# Reading a minibinder interface on a DUF3107 protein

Let us begin with the surface the binder covered: the exposed edge of a β-strand, a helix lying beside it, and the loops nearby. That surface belonged to our target, a DUF3107 domain-containing protein from Corynebacterium, of which this sequence may represent a single domain.

Target sequence: MDIKFGFADTARELVIHAEGEREELTQTINNALADNSTLELKDTKGRSYIVRTERVVYVEIGTARAHTVGFAG

The binder was an 83-residue minibinder that laid its fourth strand along that edge, backbone to backbone.

Starting sequence: SNLVFVMEIFFPPMRVRGRAEVWFVKRTRLYEGILRVGGRVVLVRSKSENEAKRSLRRHFLRYARAVERAYRLFGPPALLLNQ

The two are predicted to dock like this:
Amino acid sequence: MDIKFGFADTARELVIHAEGEREELTQTINNALADNSTLELKDTKGRSYIVRTERVVYVEIGTARAHTVGFAG
Amino acid sequence: SNLVFVMEIFFPPMRVRGRAEVWFVKRTRLYEGILRVGGRVVLVRSKSENEAKRSLRRHFLRYARAVERAYRLFGPPALLLNQ
């Protein structure tokens, strides 16, 4: 699942192909943002990332499938 | 108290709808917000409620334009899933 982090004062994004389900990742990330705590994530290849959330201004949590596009009703 | 709102844009036959919420976080003294649209989740934070709302709106519109572009290039999702 792709996670994009945006930081204050830079246009560069960090993209992590994280293990885990959307709601679990959403809760984990939201808790870290609420405390300005350090976030540790593991990608699908087993690499570990440490993200300092103090400068994070947005996070996008999406699906890994590029062909899935939602239609309104 | 939380600000709750819905954003919707109609590109016939496409409709994109997002649900959003903004709240104040006492510990960080920042506003946080969440947008749920098309199975995607966006979290934001900023110094003011209005900036959080604008940020969520920017992410919503960017997603909606991506949906429109995908439809123009690939057609309805059912056709994409068959390839």

Each round applied one or more mutations to the best design so far, which we will call the incumbent. Every structure and every change in binding you will meet was predicted by computation, and none was measured.

## Round 1: R45V/Y63F

We start with R45V in the binder's fourth strand and Y63F in its first helix, a pair predicted to be severely damaging. R45 had hydrogen-bonded to the target's N36 and to the backbone of L33, T53, E54 and V56, whereas Y63 only grazed target G70. The variant could not be placed reliably. Valine's side chain cannot form hydrogen bonds, which made R45V the likelier culprit, though the two mutations were not separated.

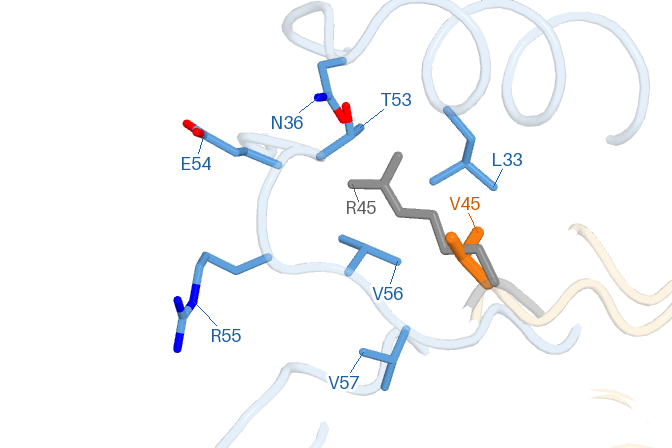
R45V laid onto the incumbent's pose, with the old side chain in gray, the new one in orange, and target residues including L33, N36 and T53 in blue. In every panel, a dashed line is a polar contact in that particular model; the description keeps to bonds found in a majority of the models.

## Round 2: V42H/R45D

V42H/R45D, both in the fourth strand, also came out as heavily damaging in the prediction. Binder V42 had rested against target E60, and no convincing complex emerged after the change. Aspartate at 45 would bring negative charge toward backbone oxygens that had accepted hydrogen bonds from arginine. That was a plausible mismatch, although the bulkier histidine may have contributed.

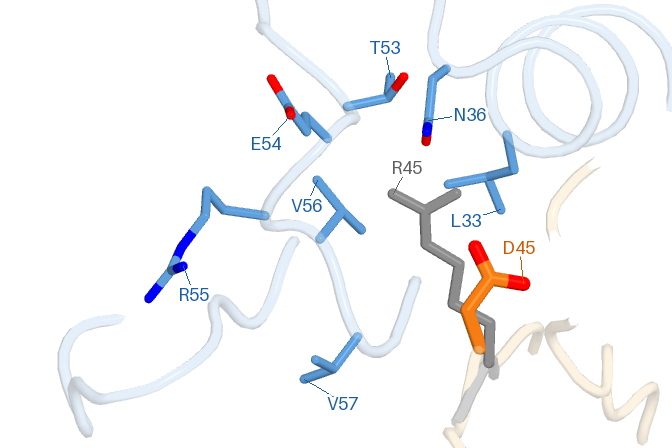
R45D overlaid on the incumbent's pose, near target N36, T53, E54 and V56.

## Round 3: V41T

V41T, in the same strand, was predicted to be damaging. Valine had packed against the target's R22 and I61; threonine kept the backbone hydrogen bond to I61 but lost both packing contacts. Since these side chains are close in size, the cost probably came from putting a hydroxyl where a methyl group had met nonpolar atoms.

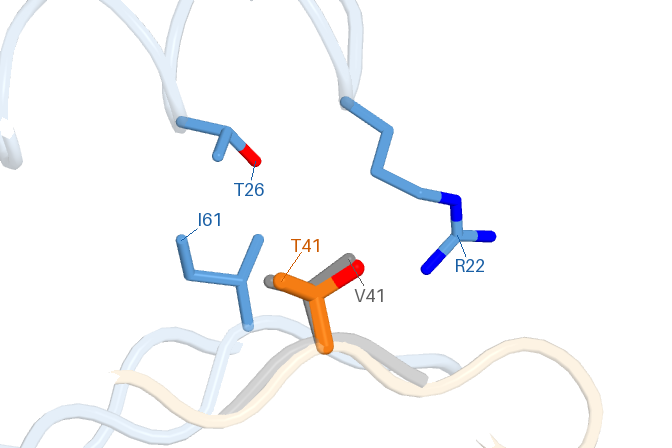
V41T beside target R22, T26 and I61.

## Round 4: R45S

On its own, R45S was predicted to be severely damaging. No dependable binding arrangement remained, and this time we can assign the loss to binder position 45. Serine can donate a hydrogen bond, but it is uncharged and was presumably too short to reach target N36 and the backbone around T53.

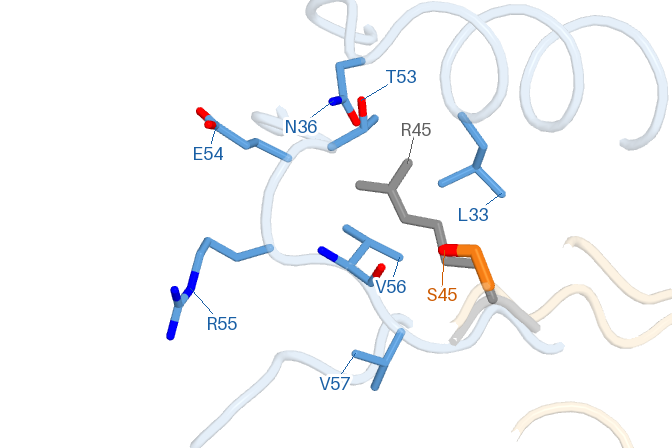
R45S superimposed on the incumbent's pose, with target L33, N36, T53 and E54.

## Round 5: R15W/R62K

The prediction for R15W/R62K was a strongly damaging one. R15, in the binder's second strand, had no stable partner on the target. R62, in the first helix, had formed a salt bridge with target E60 while sitting near the like-charged target K4. Lysine preserved the charge, yet the variant's placement became uncertain, and the earlier contacts did not explain why.

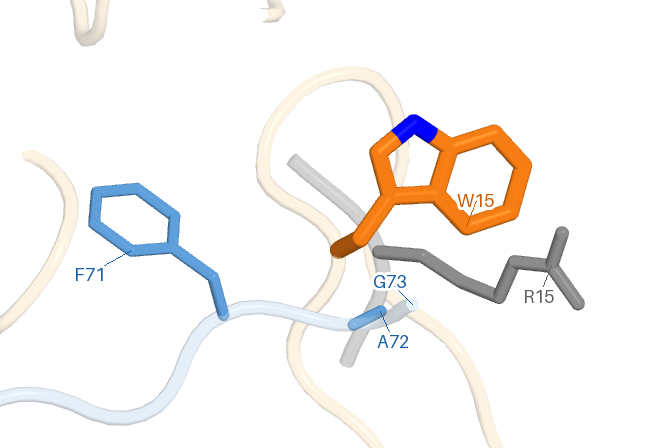
R15W laid onto the incumbent's pose, alongside target F71, A72 and G73.

## Round 6: R45Q/P77K

R45Q, combined with the loop mutation P77K, was predicted to be deeply damaging, so the starting design remained the incumbent. Glutamine offers hydrogen-bond donors but lacks arginine's charge and reach, while P77K removed a proline that had leaned on target F71. Either could have mattered, and there was no trustworthy structure to inspect.

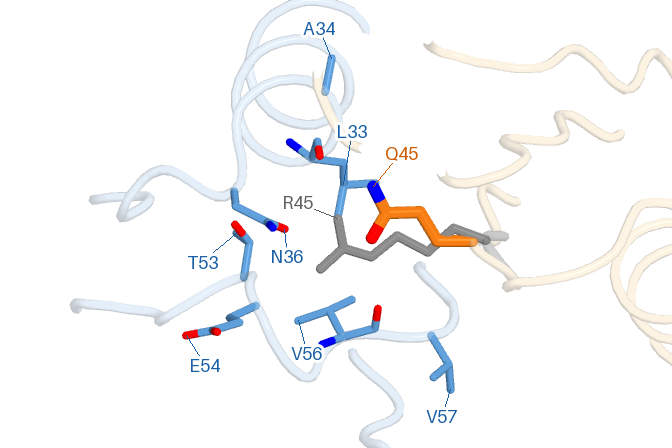
R45Q overlaid on the incumbent's pose, among target L33, A34, N36 and T53.

## Round 7: H59F/Y71R

H59F/Y71R, both in the binder's first helix, was predicted to be highly advantageous, and this variant became the incumbent. H59 had packed against the target's Y58 and E60 and hydrogen-bonded to E60. Phenylalanine gave up that bond and kept the packing. At binder position 71, tyrosine had touched target F71, whereas arginine found no lasting partner.

So the design improved while shedding contacts. Perhaps a nonpolar ring suited Y58 and the carbon stretch of E60 better than histidine did, but neither mutation was tested alone.

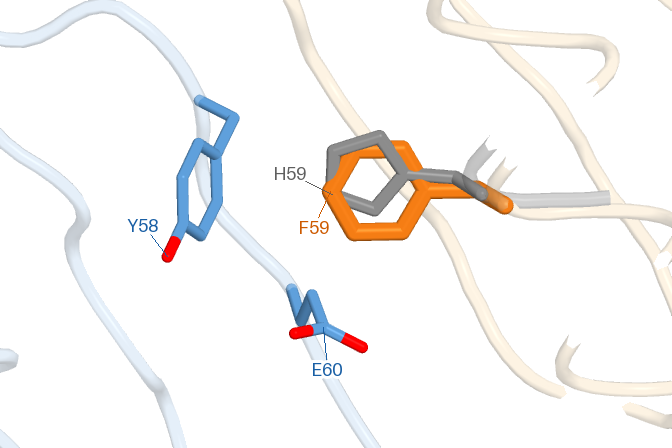
H59F next to target Y58 and E60.

## Round 8: V41L

On this new incumbent, V41L was predicted to be severely damaging. Leucine retained the contact with target R22 and the backbone bond to I61, but its side chain met T26 in place of I61. The binder shifted, losing the salt bridge from its R36 to target E23 and the packing of its L43 against target I29. Apparently the longer side chain did not fit where valine had.

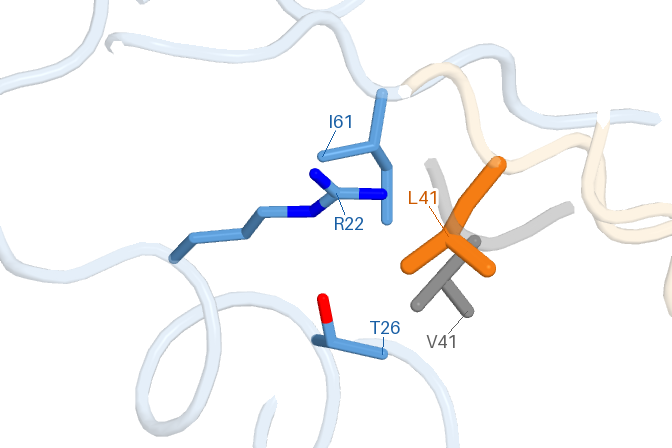
V41L with target R22, T26 and I61.

## Round 9: L43K

Further along the fourth strand, L43K was computed to be very damaging. Leucine had nestled against I29, N30 and L33 of the target helix while its backbone paired with target V59. With lysine, no reliable pose was found, plausibly because this largely nonpolar site could not accommodate a charge.

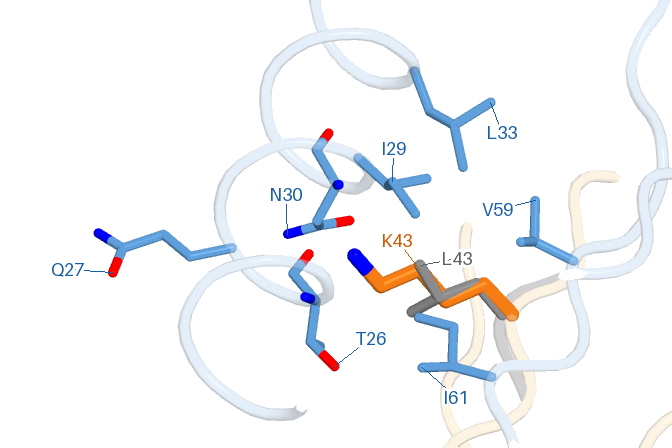
L43K superimposed on the incumbent's pose, facing target I29, N30, L33 and V59.

## Round 10: A66I

A66I, in the first helix, was predicted to be tolerated, with essentially no change, and was not carried forward. Alanine had made no consistent contact, while isoleucine reached target A64. Notice that an added contact did not amount to an advantage.

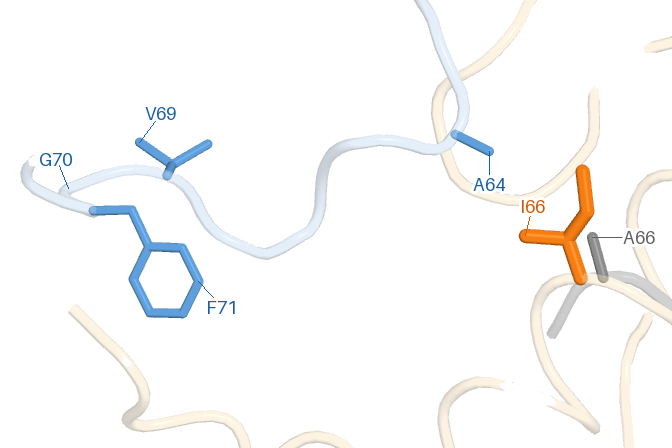
A66I near target A64, V69, G70 and F71.

## Round 11: R45M/Y63S

With R45M/Y63S, the predicted effect was severely damaging. In the incumbent, R45 packed against target L33, V56 and V57 besides making its hydrogen bonds, and Y63 merely brushed target V69. The variant had no well-defined placement. Methionine's length without a charged, hydrogen-bonding tip may have been insufficient, though we cannot exclude a cost from Y63S.

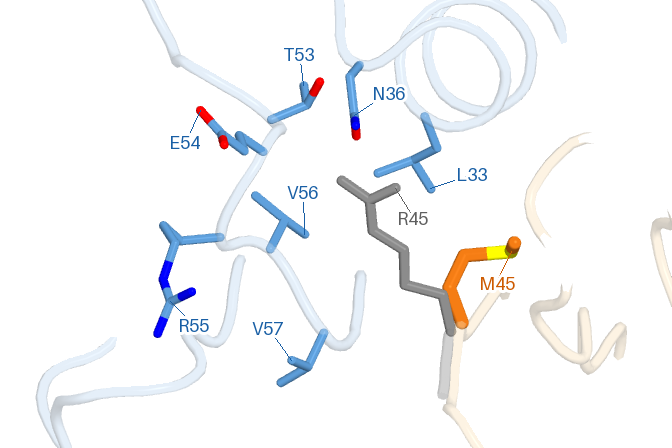
R45M laid onto the incumbent's pose, beside target L33, N36, V56 and V57.

## Round 12: R40K/L43Y

The fourth-strand pair R40K/L43Y was predicted to be heavily damaging. R40 only skimmed target E60 through T63 in the incumbent, and lysine formed a salt bridge with E60. Tyrosine at 43 still touched target N30 and L33 and kept the backbone bond to V59, but exchanged I29 for T26. The larger ring may have fitted poorly against the helix.

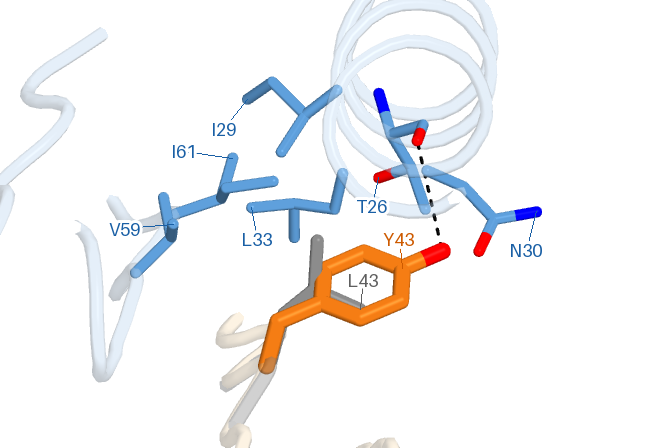
L43Y in the double mutant, with target T26, I29, N30 and L33.

## Round 13: L43Y

L43Y alone was likewise predicted to be severely damaging. Where leucine had sat against target I29, N30 and L33, tyrosine now gave no credible complex. This mutation was therefore enough to cause a large loss without R40K, supporting the idea that the site preferred an aliphatic side chain of leucine's size.

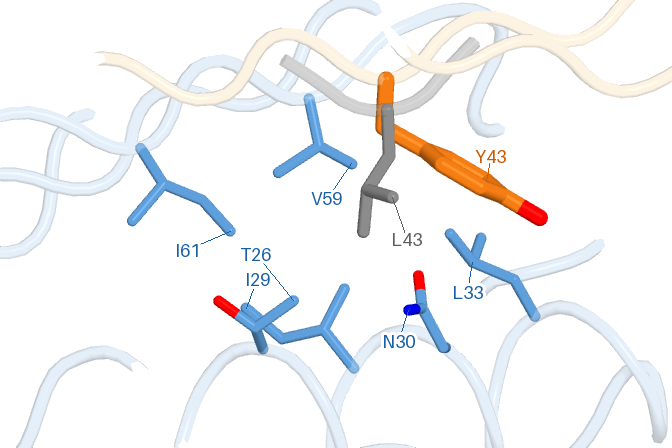
L43Y alone, with target I29, N30, L33 and V59.

## Round 14: R40K/R45K

R40K/R45K was predicted to be advantageous, and both lysines entered the incumbent. K40 turned a glancing contact into packing and a salt bridge with target E60. K45 kept the hydrogen bonds to target N36 and the T53 backbone, along with the strand pairing to V57, but lost arginine's packing and its bonds to the L33 and V56 backbone. The pose shifted too: binder T28 replaced R27 against target D35, and binder L43 reached target I61.

We cannot divide the credit between the lysines. Still, of the replacements tried at 45, only lysine kept the positive charge and only its variant kept a defined pose, suggesting that a long, cationic donor mattered.

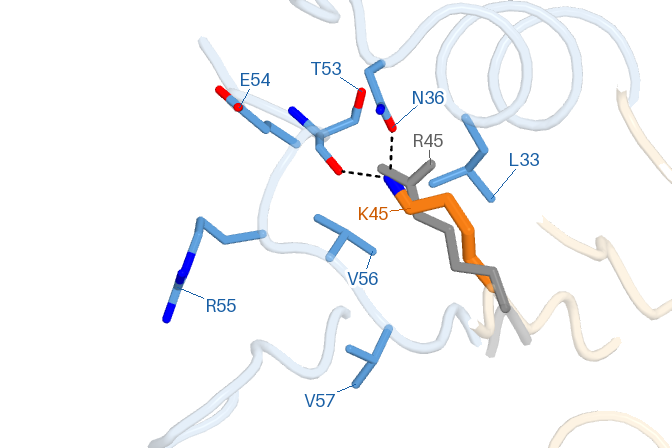
R45K among target L33, N36, T53 and V57.

## Round 15: V41T

Applied to the updated incumbent, V41T was again predicted to be damaging and was set aside. As before, the backbone bond to target I61 survived while the packing against R22 and I61 disappeared. Binder R27 picked up contact with target D35, and binder K45 with target L33, but these evidently did not compensate.

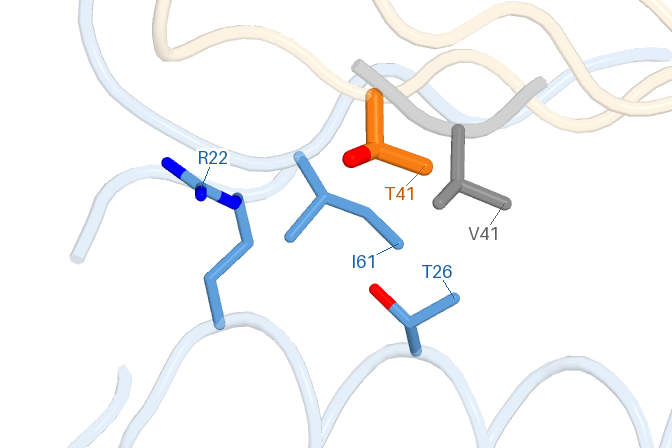
V41T in the updated incumbent, near target R22, T26 and I61.

## Round 16: E32I

E32I, in the binder's third strand, was advantageous by prediction and was kept. Glutamate had packed against target L33 and A34 and hydrogen-bonded to the A34 backbone. Isoleucine retained only the packing, and probably suited those nonpolar residues better than a charged group did. Elsewhere, binder T28 gained a hydrogen bond to the A34 backbone, and binder K45 gained contact with L33 and a bond to the target's E54 backbone, while binder L43 lost touch with target I61.

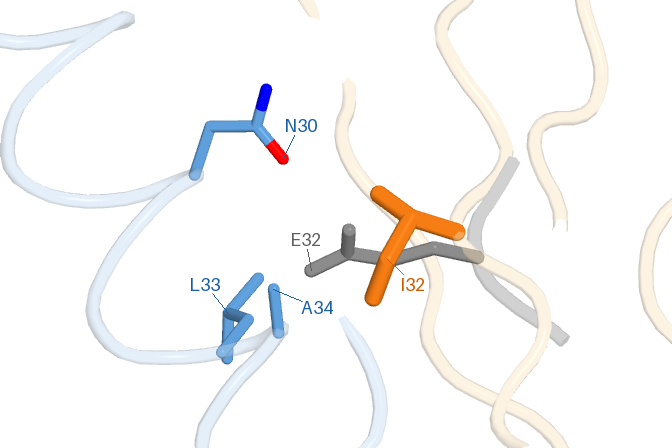
E32I against target N30, L33 and A34.

## The combined design: E32I/R40K/R45K/H59F/Y71R

The best design overall carried the mutations from rounds 7, 14 and 16. Together they were predicted to be highly advantageous relative to the start, with a confidently modelled interface.

Final sequence: SNLVFVMEIFFPPMRVRGRAEVWFVKRTRLYIGILRVGGKVVLVKSKSENEAKRSLRRFFLRYARAVERARRLFGPPALLLNQ

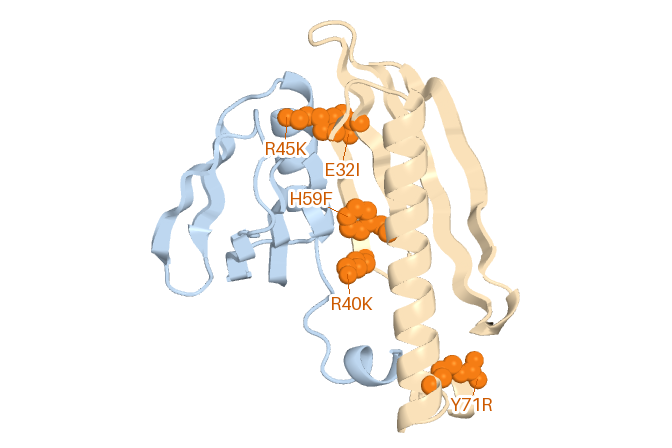
The whole final complex, with the target in pale blue, the binder in pale orange, and side chains that differ from the start as orange spheres.

So what did this target want from a binder? The predictions favored a strand whose positions 41, 43 and 45 paired with the backbone of target I61, V59 and V57. They favored compact, nonpolar valine at 41, leucine at 43 against the target helix, and a long, positive side chain at 45, lysine or arginine, reaching target N36 and the backbone around T53.

Around that strand, the preferred design placed isoleucine at 32 against target L33 and A34, phenylalanine at 59 over target Y58 and E60, and positive residues at 40 and 62 beside E60. Remember that the choices at 40 and 59 succeeded only as parts of pairs.

As for what to avoid, the predictions argued against a polar or longer side chain at binder position 41, a charge or a large ring at 43, and anything short, neutral or acidic at 45.